# Mutating a helical minibinder against a serine/threonine phosphatase

The target is a protein-serine/threonine phosphatase from a bony vertebrate, possibly one domain of a larger protein. Its binding site spans an acidic pocket, the loops around it and a phenylalanine-rich helix.

Target sequence: MDNTSIITQVANPKEEEIISSSQEKVSQSNSSLKKHRSRSIFSPFFCCFRNYNVDPPLQNNKTCSLPPPAEENSGSPKCDQVQVIPIPDSPAKYLLPDVSITDYGKNCVVIDLDETLVHSSFKPISNADFIVPVEIDGTVHQVYVLKRPHVDEFLQKMGELFECVLFTASLAKYADPVADLLDQWGVFRARLFRESCVFHRGNYVKDLSRLGRQLSKVIIVDNSPASYIFHPENAVPVQSWFDDMTDTELLDLLPLFEGLSREQDVYSVLQSLRAR

Starting binder, 93 residues in two helices: GKKEYLKSYYKRQIKRLKRYIREFIEEFTEMMEELEEMMEEFEEADDDDDEEEIEEMEEYIEDMIEIIEDFMNRMFRAIRNLQYYAGALAALQ

Modelled complex:
Amino acid sequence: MDNTSIITQVANPKEEEIISSSQEKVSQSNSSLKKHRSRSIFSPFFCCFRNYNVDPPLQNNKTCSLPPPAEENSGSPKCDQVQVIPIPDSPAKYLLPDVSITDYGKNCVVIDLDETLVHSSFKPISNADFIVPVEIDGTVHQVYVLKRPHVDEFLQKMGELFECVLFTASLAKYADPVADLLDQWGVFRARLFRESCVFHRGNYVKDLSRLGRQLSKVIIVDNSPASYIFHPENAVPVQSWFDDMTDTELLDLLPLFEGLSREQDVYSVLQSLRAR
Amino acid sequence: GKKEYLKSYYKRQIKRLKRYIREFIEEFTEMMEELEEMMEEFEEADDDDDEEEIEEMEEYIEDMIEIIEDFMNRMFRAIRNLQYYAGALAALQ
């Protein structure tokens, strides 16, 4: 049963009410309560909900570290369409800091969170592994989180083999507390959130060229093919996970990752995986 | 063999994603109803009584909007995954 009518209802009537606030200037309310406030102060947020078929809201902050790494000019602008990935001899705005000494020589693995390692819902789940409170001015909303089977063993092993980085299209407000509870061993050397993604054709894309690591030594583990559309050759796809407690996919992947951890160039192994 | 395995795999993913998306739509609808109620209270609040309480209502509404935006992104990701698997299944004709 497809229920597209619900989405349509949300998109249209609320937008019109939000926009019509300028009409309330008539101050004839000599004795009746008049609204002094208008929901239009929130309209920047609501403009982003108007159309599900267009790009989702951009973060309102242009300082989300997505400017080009350099002004394209170490001196003279030559706009000839050469797509050159800058070498970090300019003030680089890479997503990751320099690699830690303890990770020298390790390949880098970018790991997705939602539907890859965990699944969360606002609906109460009696067997939730975590309950993450989100306090909103005296009201506590709870996010119920299930852990994918074997995720603890998977993360601990991956942390030994790789420089692991959490990279999610979710907001830090939700993903960071989940990661705190999930990663009790410090496996993730860095955590990257929605503002680190590139919004492209309706998708938050994880552009690996922005990490500051050699791409031949980078692997991405993500349940959403749209997340790695710029670098499909670097991907180890995984199934979306929601609540199947018989799932063994994280364990089944460990032998592949043990091999990948010893490769100086991950592309040949990953190409072999795609050819199967 | 492999083609039949892939067809079964894609069909199962599509079925799970459809259920998940339906549950998302239900949760989203409930959150939007709550937001609408808070917006009505905010618009009707009496300026004379408690400016601190009104400021708290505004902060609450802003936080709720952020929650809804994050939830919508997850719903959109699920929809994109569904489109991917549906296309992959169709290509196995």
């Amino acid at each position: 049963m497809d229920n597209t009518s619900i989405i349509t209802q949300v998109a249209n009537p609320k937008e019109e009410e939000i926009i019509s606030s300028s009409q309330e200037k008539v101050s004839q309310s000599n004795s009746s309560l008049k609204k002094h406030r208008s929901r239009s102060i929130f309209s920047p947020f609501f403009c982003c909900f108007r159309n599900y078929n267009v790009d989702p809201p951009l973060q309102n902050n242009k300082t989300c570290s997505l400017p080009p790494p350099a002004e394209e000019n170490s001196g003279s602008p030559k706009c000839d369409q050469v797509q050159v990935i800058p070498i970090p001899d300019s003030p680089a705005k890479y997503l990751l800091p320099d690699v830690s000494i303890t990770d020298y020589g390790k390949n880098c693995v970018v790991i997705d969170l939602d539907e890859t390692l965990v699944h969360s819902s606002f609906k109460p789940i009696s067997n939730a592994d975590f309950i993450v409170p989100v306090e909103i001015d005296g009201t506590v909303h709870q996010v119920y989180v299930l852990k994918r089977p074997h995720v603890d063993e998977f993360l601990q092993k991956m942390g030994e083999l790789f420089e692991c980085v959490l990279f999610t299209a979710s907001l830090a407000k939700y993903a960071d507390p989940v990661a705190d509870l999930l990663d009790q061993w410090g496996v993730f050397r860095a955590r990257l959130f929605r503002e680190s993604c590139v919004f492209h054709r309706g998708n938050y894309v994880k552009d690996l060229s922005r990490l500051g690591r050699q791409l031949s030594k980078v692997i991405i583990v993500d349940n959403s093919p749209a997340s790695y559309i710029f670098h499909p050759e670097n991907a180890v796809p995984v199934q979306s996970w929601f609540d199947d407690m018989t799932d063994t996919e994280l364990l089944d992947l460990l032998p592949l990752f043990e091999g990948l951890s010893r490769e100086q160039d991950v592309y040949s192994v990953l190409q072999s995986l795609r050819a199967r | 063999g492999k083609k039949e395995y892939l067809k079964s795999y894609y069909k199962r993913q599509i079925k799970r994603l459809k259920r998940y998306i339906r549950e998302f739509i239900e949760e989203f609808t409930e959150m939007m109803e709550e937001l609408e109620e808070m917006m009505e209270e905010f618009e009707e609040a009496d300026d004379d009584d408690d400016e601190e309480e009104i400021e708290e209502m505004e902060e609450y509404i802003e936080d709720m909007i952020e929650i809804i935006e994050d939830f919508m992104n997850r719903m959109f990701r699920a929809i994109r995954n569904l489109q991917y698997y549906a296309g992959a299944l169709a290509a196995l004709q």

Every structure and binding effect here came from a prediction model, so each is a plausible guess rather than a measurement. Each round mutated the parent, meaning the best design so far.

## Round 1: E62Q and I67L

Together, E62Q and I67L were predicted to strengthen binding. In the second helix, L67 kept isoleucine's contacts with target F122 and V134 but traded I136 for Y174, adding a backbone hydrogen bond. Q62 drew back from target F42. Leucine's different branching may suit this hydrophobic patch, though neither mutation was tested alone. Both were carried forward.

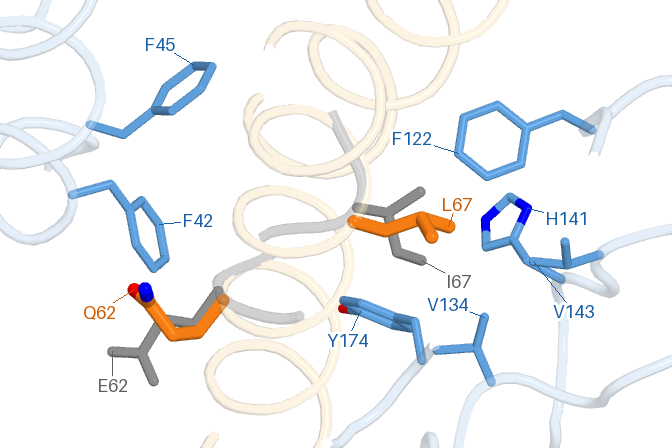
I67L and E62Q near target F42, F122, V134 and Y174, with old side chains gray, new ones orange and target residues blue. In every panel, a dashed line is a polar contact in that particular model; the discussion ignores those that don't recur across predictions.

## Round 2: M31F and R80Q

This variant was predicted to perform far worse than the parent, and had no reliable pose. Binder M31 had rested against target F122, while R80 hydrogen-bonded to G202 and N203. A rigid ring might crowd the first site, and the shorter glutamine might fall short of the second. The parent stayed.

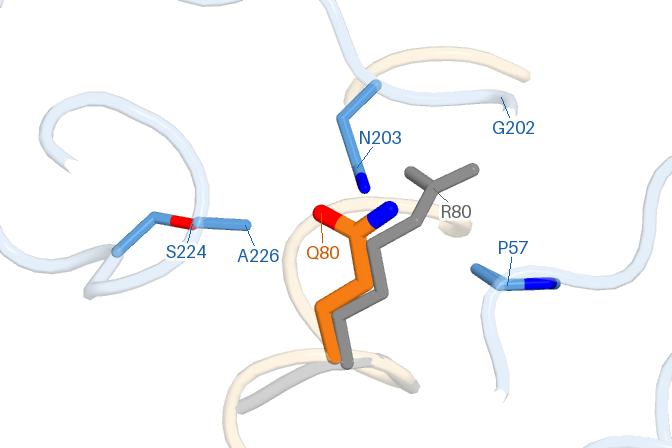
R80Q laid onto the parent's pose, near target G202 and N203.

## Round 3: R74Y and Y84F

Predicted binding was severely impaired, and the variant could not be placed with confidence. Binder R74 had formed a salt bridge with target D114, and Y84 had touched P225. Losing a positive charge at the acidic pocket seems costlier than losing a hydroxyl, but the two were not separated. Both were discarded.

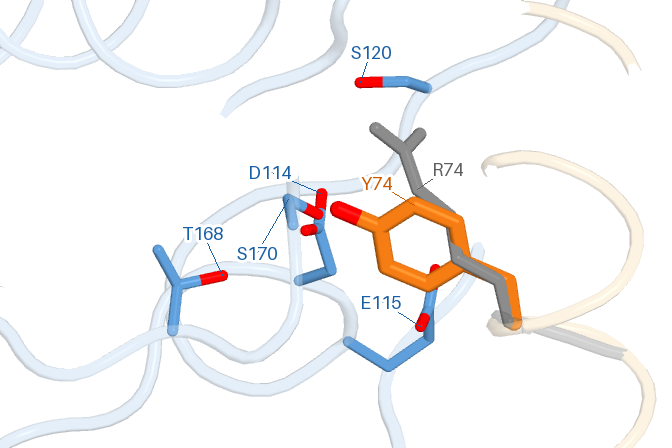
R74Y laid onto the parent's pose, near target D114, E115 and S120.

## Round 4: E33Q and F42E

These mutations were predicted to weaken binding greatly. Binder F42, late in the first helix, had nestled against target R37, I41 and F42. Glutamate held none of these contacts, and the pose shifted. Position 33 made no lasting contact either way, so placing a charge in a hydrophobic cluster is the likelier cause. The parent was retained.

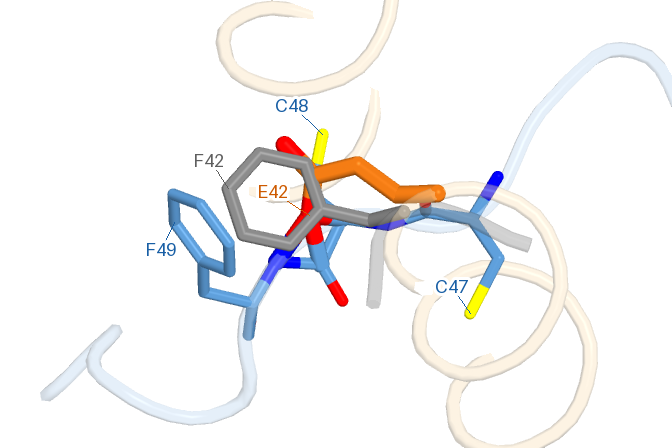
F42E, with the parent laid onto the new pose, near target C47, C48 and F49.

## Round 5: A45G, D70E and N81Y

The triple variant fared far worse than the parent in prediction, with no dependable pose, and was dropped. The backbone of binder loop residue A45 had bonded to target R37, D70 had paired with R194, and N81 had hydrogen-bonded to N223, S224 and S240. Tyrosine probably cannot fit that close polar network, although a looser loop or longer acid could also have hurt.

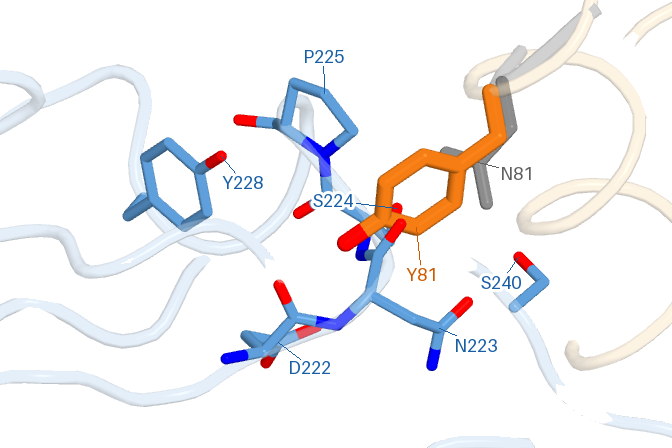
N81Y laid onto the parent's pose, near target N223, S224 and S240.

## Round 6: E40D, A45N and I79T

Computed binding was sharply impaired, so the parent stood. Binder E40 and I79 had only grazed target R39 and I7, while A45 had made its backbone bond to R37. None of the replacements held a contact, and the pose moved, breaking salt bridges to target R39 and K123. Such small original contacts do not clearly explain the loss.

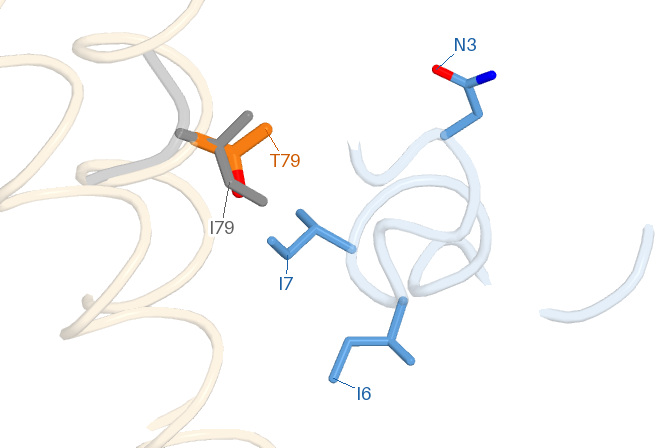
I79T near target N3, I6 and I7.

## Round 7: M75K

M75K was predicted to weaken binding drastically, leaving no trustworthy pose, and was rejected. Binder M75 had only brushed target V10, so lost contact explains little. Lysine may have put a charge where the binder's own core or the interface needed a nonpolar group.

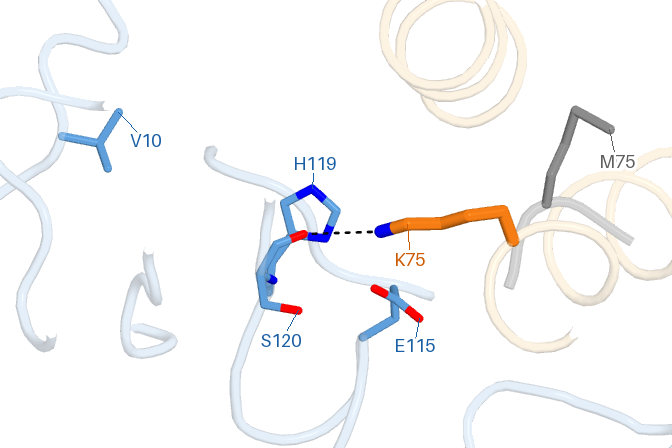
M75K near target V10, E115, H119 and S120.

## Round 8: M32W

The M32W variant was predicted to perform on par with the parent, which stayed. Methionine had lain against target F45 and F49, whereas tryptophan met F46 and F49. The binder gained hydrophobic contacts elsewhere but lost polar ones to target Q239 and K123, so the changes may have cancelled.

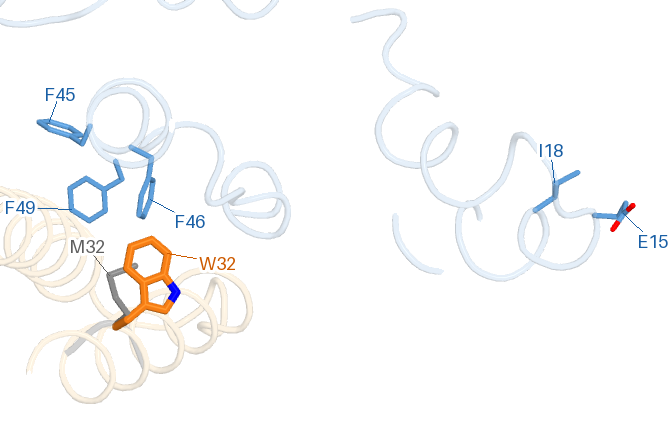
M32W near target F45, F46 and F49.

## Round 9: D70N and M72L

Predicted binding improved, and this variant became the parent. Binder N70 kept the hydrogen bond to the backbone of target L171 and replaced the R194 salt bridge with a hydrogen bond. L72 lost methionine's faint touch on target Y52. Meanwhile, binder R74 regained bonds to target E115 and S120 that round 1 had removed. A neutral amide may sit better beside the acidic pocket, but M72L could share the credit.

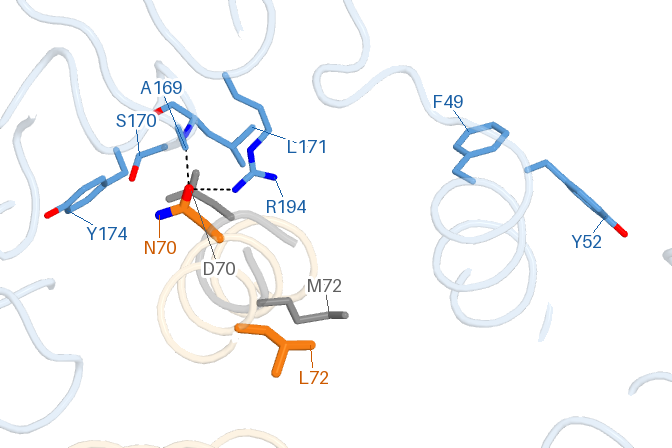
D70N and M72L near target Y52, S170, L171 and R194.

## Round 10: Y20G

Y20G was predicted to strengthen binding and was adopted. Tyrosine, in the first helix, had leaned on target F242, which glycine scarcely reached. The pose shifted, and binder R16 formed salt bridges with target D244 and D247, though it also approached the like-charged R148. Removing the ring perhaps gave the helix room to settle.

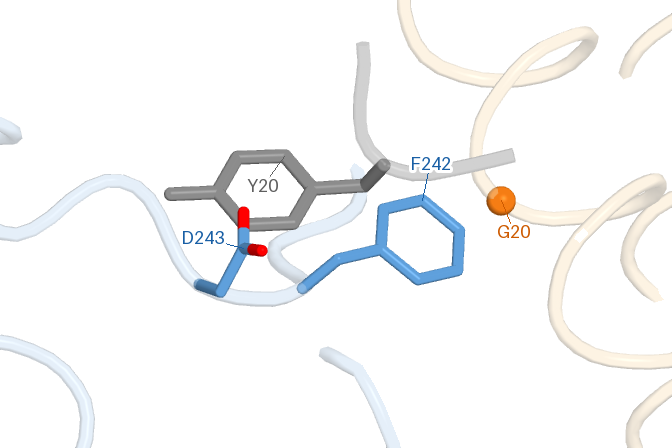
Y20G near target F242 and D243.

## Round 11: L17F and R77S

This pair was modelled as far worse than the parent and was set aside. Binder R77 had formed salt bridges with target D112 and D222, whereas serine only hydrogen-bonded to S224. Position 17 moved from target F242 to S240 as the pose changed. Leaving the pocket's acids unpartnered is a plausible cause, though L17F may have contributed.

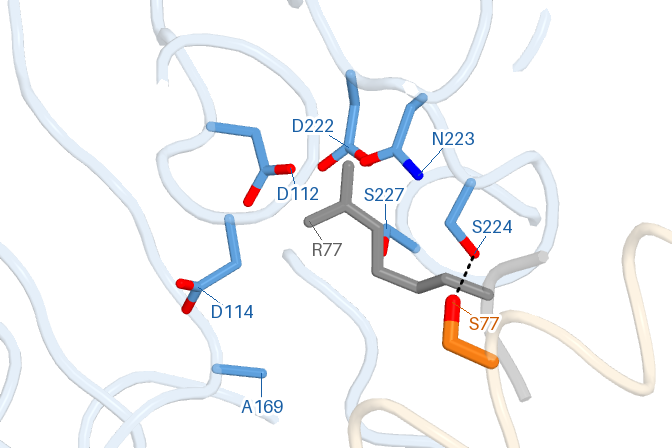
R77S near target D112, D222 and S224.

## Round 12: F24S, E30S and M39F

Computed binding was impaired, and the parent remained. Binder S24 lost phenylalanine's contacts with target H119 and F242, and S30 lost a marginal one with K123. M39 had fitted among target R39, F42 and F46, but F39 met F45 instead. Other binder residues slipped off target F45 and F49, suggesting poorer hydrophobic packing overall.

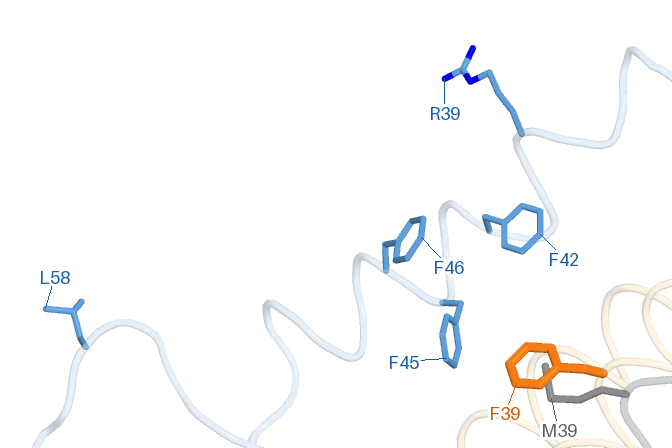
M39F near target R39, F42, F45 and F46.

## Round 13: E69D

E69D was predicted to leave binding about the same, and was not kept. Binder E69 had touched target F45, while the shorter aspartate formed a salt bridge with R194. The shifted pose lost contacts with target F45, F46 and F49, possibly offsetting that gain.

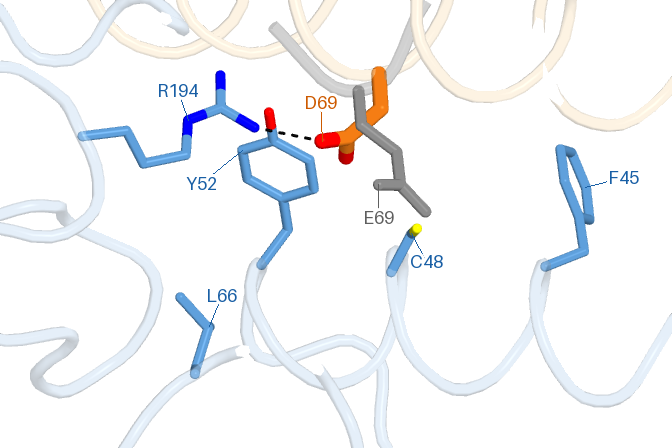
E69D near target F45, Y52 and R194.

## Round 14: E43N

In prediction, the E43N variant roughly matched the parent, which stayed. Binder E43 had formed a salt bridge with target R39, but asparagine made no stable contact, and the pose shifted. That bridge was apparently dispensable, perhaps because exposed charges are already well solvated by water.

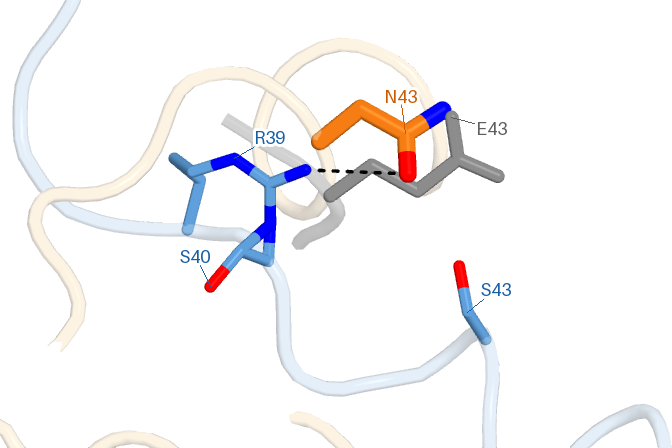
E43N, with the parent laid onto the new pose, near target R39, S40 and S43.

## Round 15: G20A, I25Y and E41N

Predicted binding improved, and all three mutations were kept. Binder A20 restored contact with target F242, and Y25 reached V10, which isoleucine had not. Position 41 stayed off the interface. The pose shifted, with binder R16 giving up its salt bridges while Q13 and E27 regained hydrogen bonds to target Q239 and F122. Alanine is still small but favors helices more than glycine, which may have helped, though no mutation was isolated.

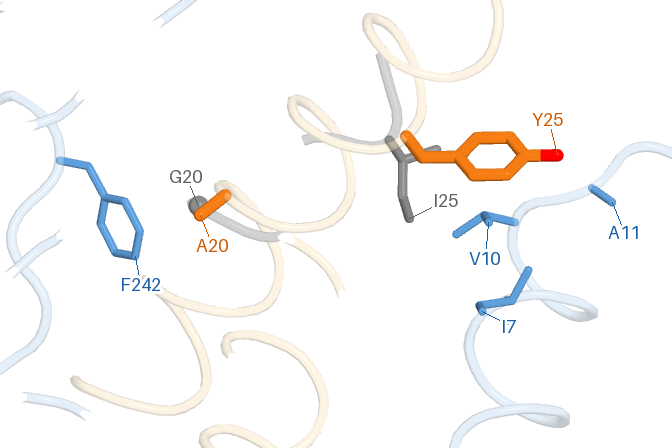
I25Y and G20A near target V10 and F242.

## The resulting design

The round 15 variant was the best overall, with a confidently modelled interface and far better predicted binding than the start. It carried Y20A, I25Y, E41N, E62Q, I67L, D70N and M72L.

Final sequence: GKKEYLKSYYKRQIKRLKRAIREFYEEFTEMMEELEEMMENFEEADDDDDEEEIEEMEEYIQDMIELIENFLNRMFRAIRNLQYYAGALAALQ

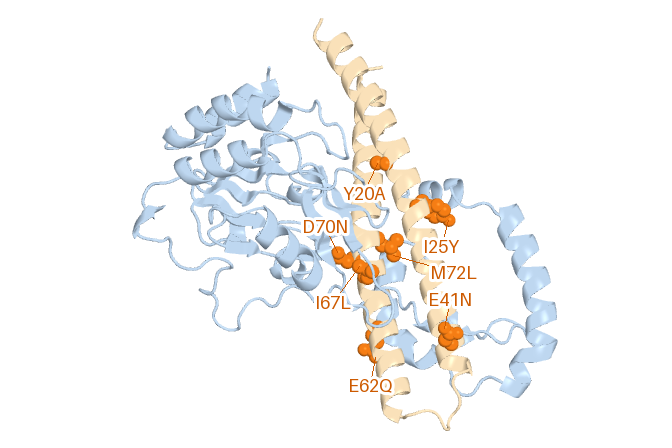
The final complex, with the target pale blue, the binder pale orange and side chains that differ from the start as orange spheres.

## What the predictions favor

At the target's acidic pocket, the predictions favor arginines at binder positions 74 and 77, facing target E115, D112 and D222. Around its rim, they favor hydrogen-bonding side chains: binder N70, R80 and N81.

The target's phenylalanine-rich helix appears to want nonpolar partners such as binder M39 and F42, while binder M31 and L67 cover target F122 and binder F24 meets H119. Beside target F242, binder position 20 did better with a small residue, and Y25 added contact with target V10. Binder positions 32, 43 and 69 tolerated the substitutions tried.

The predictions argue against lysine at binder position 75. Less certainly, since these mutations came in combinations, they also argue against removing the pocket arginines, putting an acid at position 42 or a bulky ring at 81, and altering loop residue A45.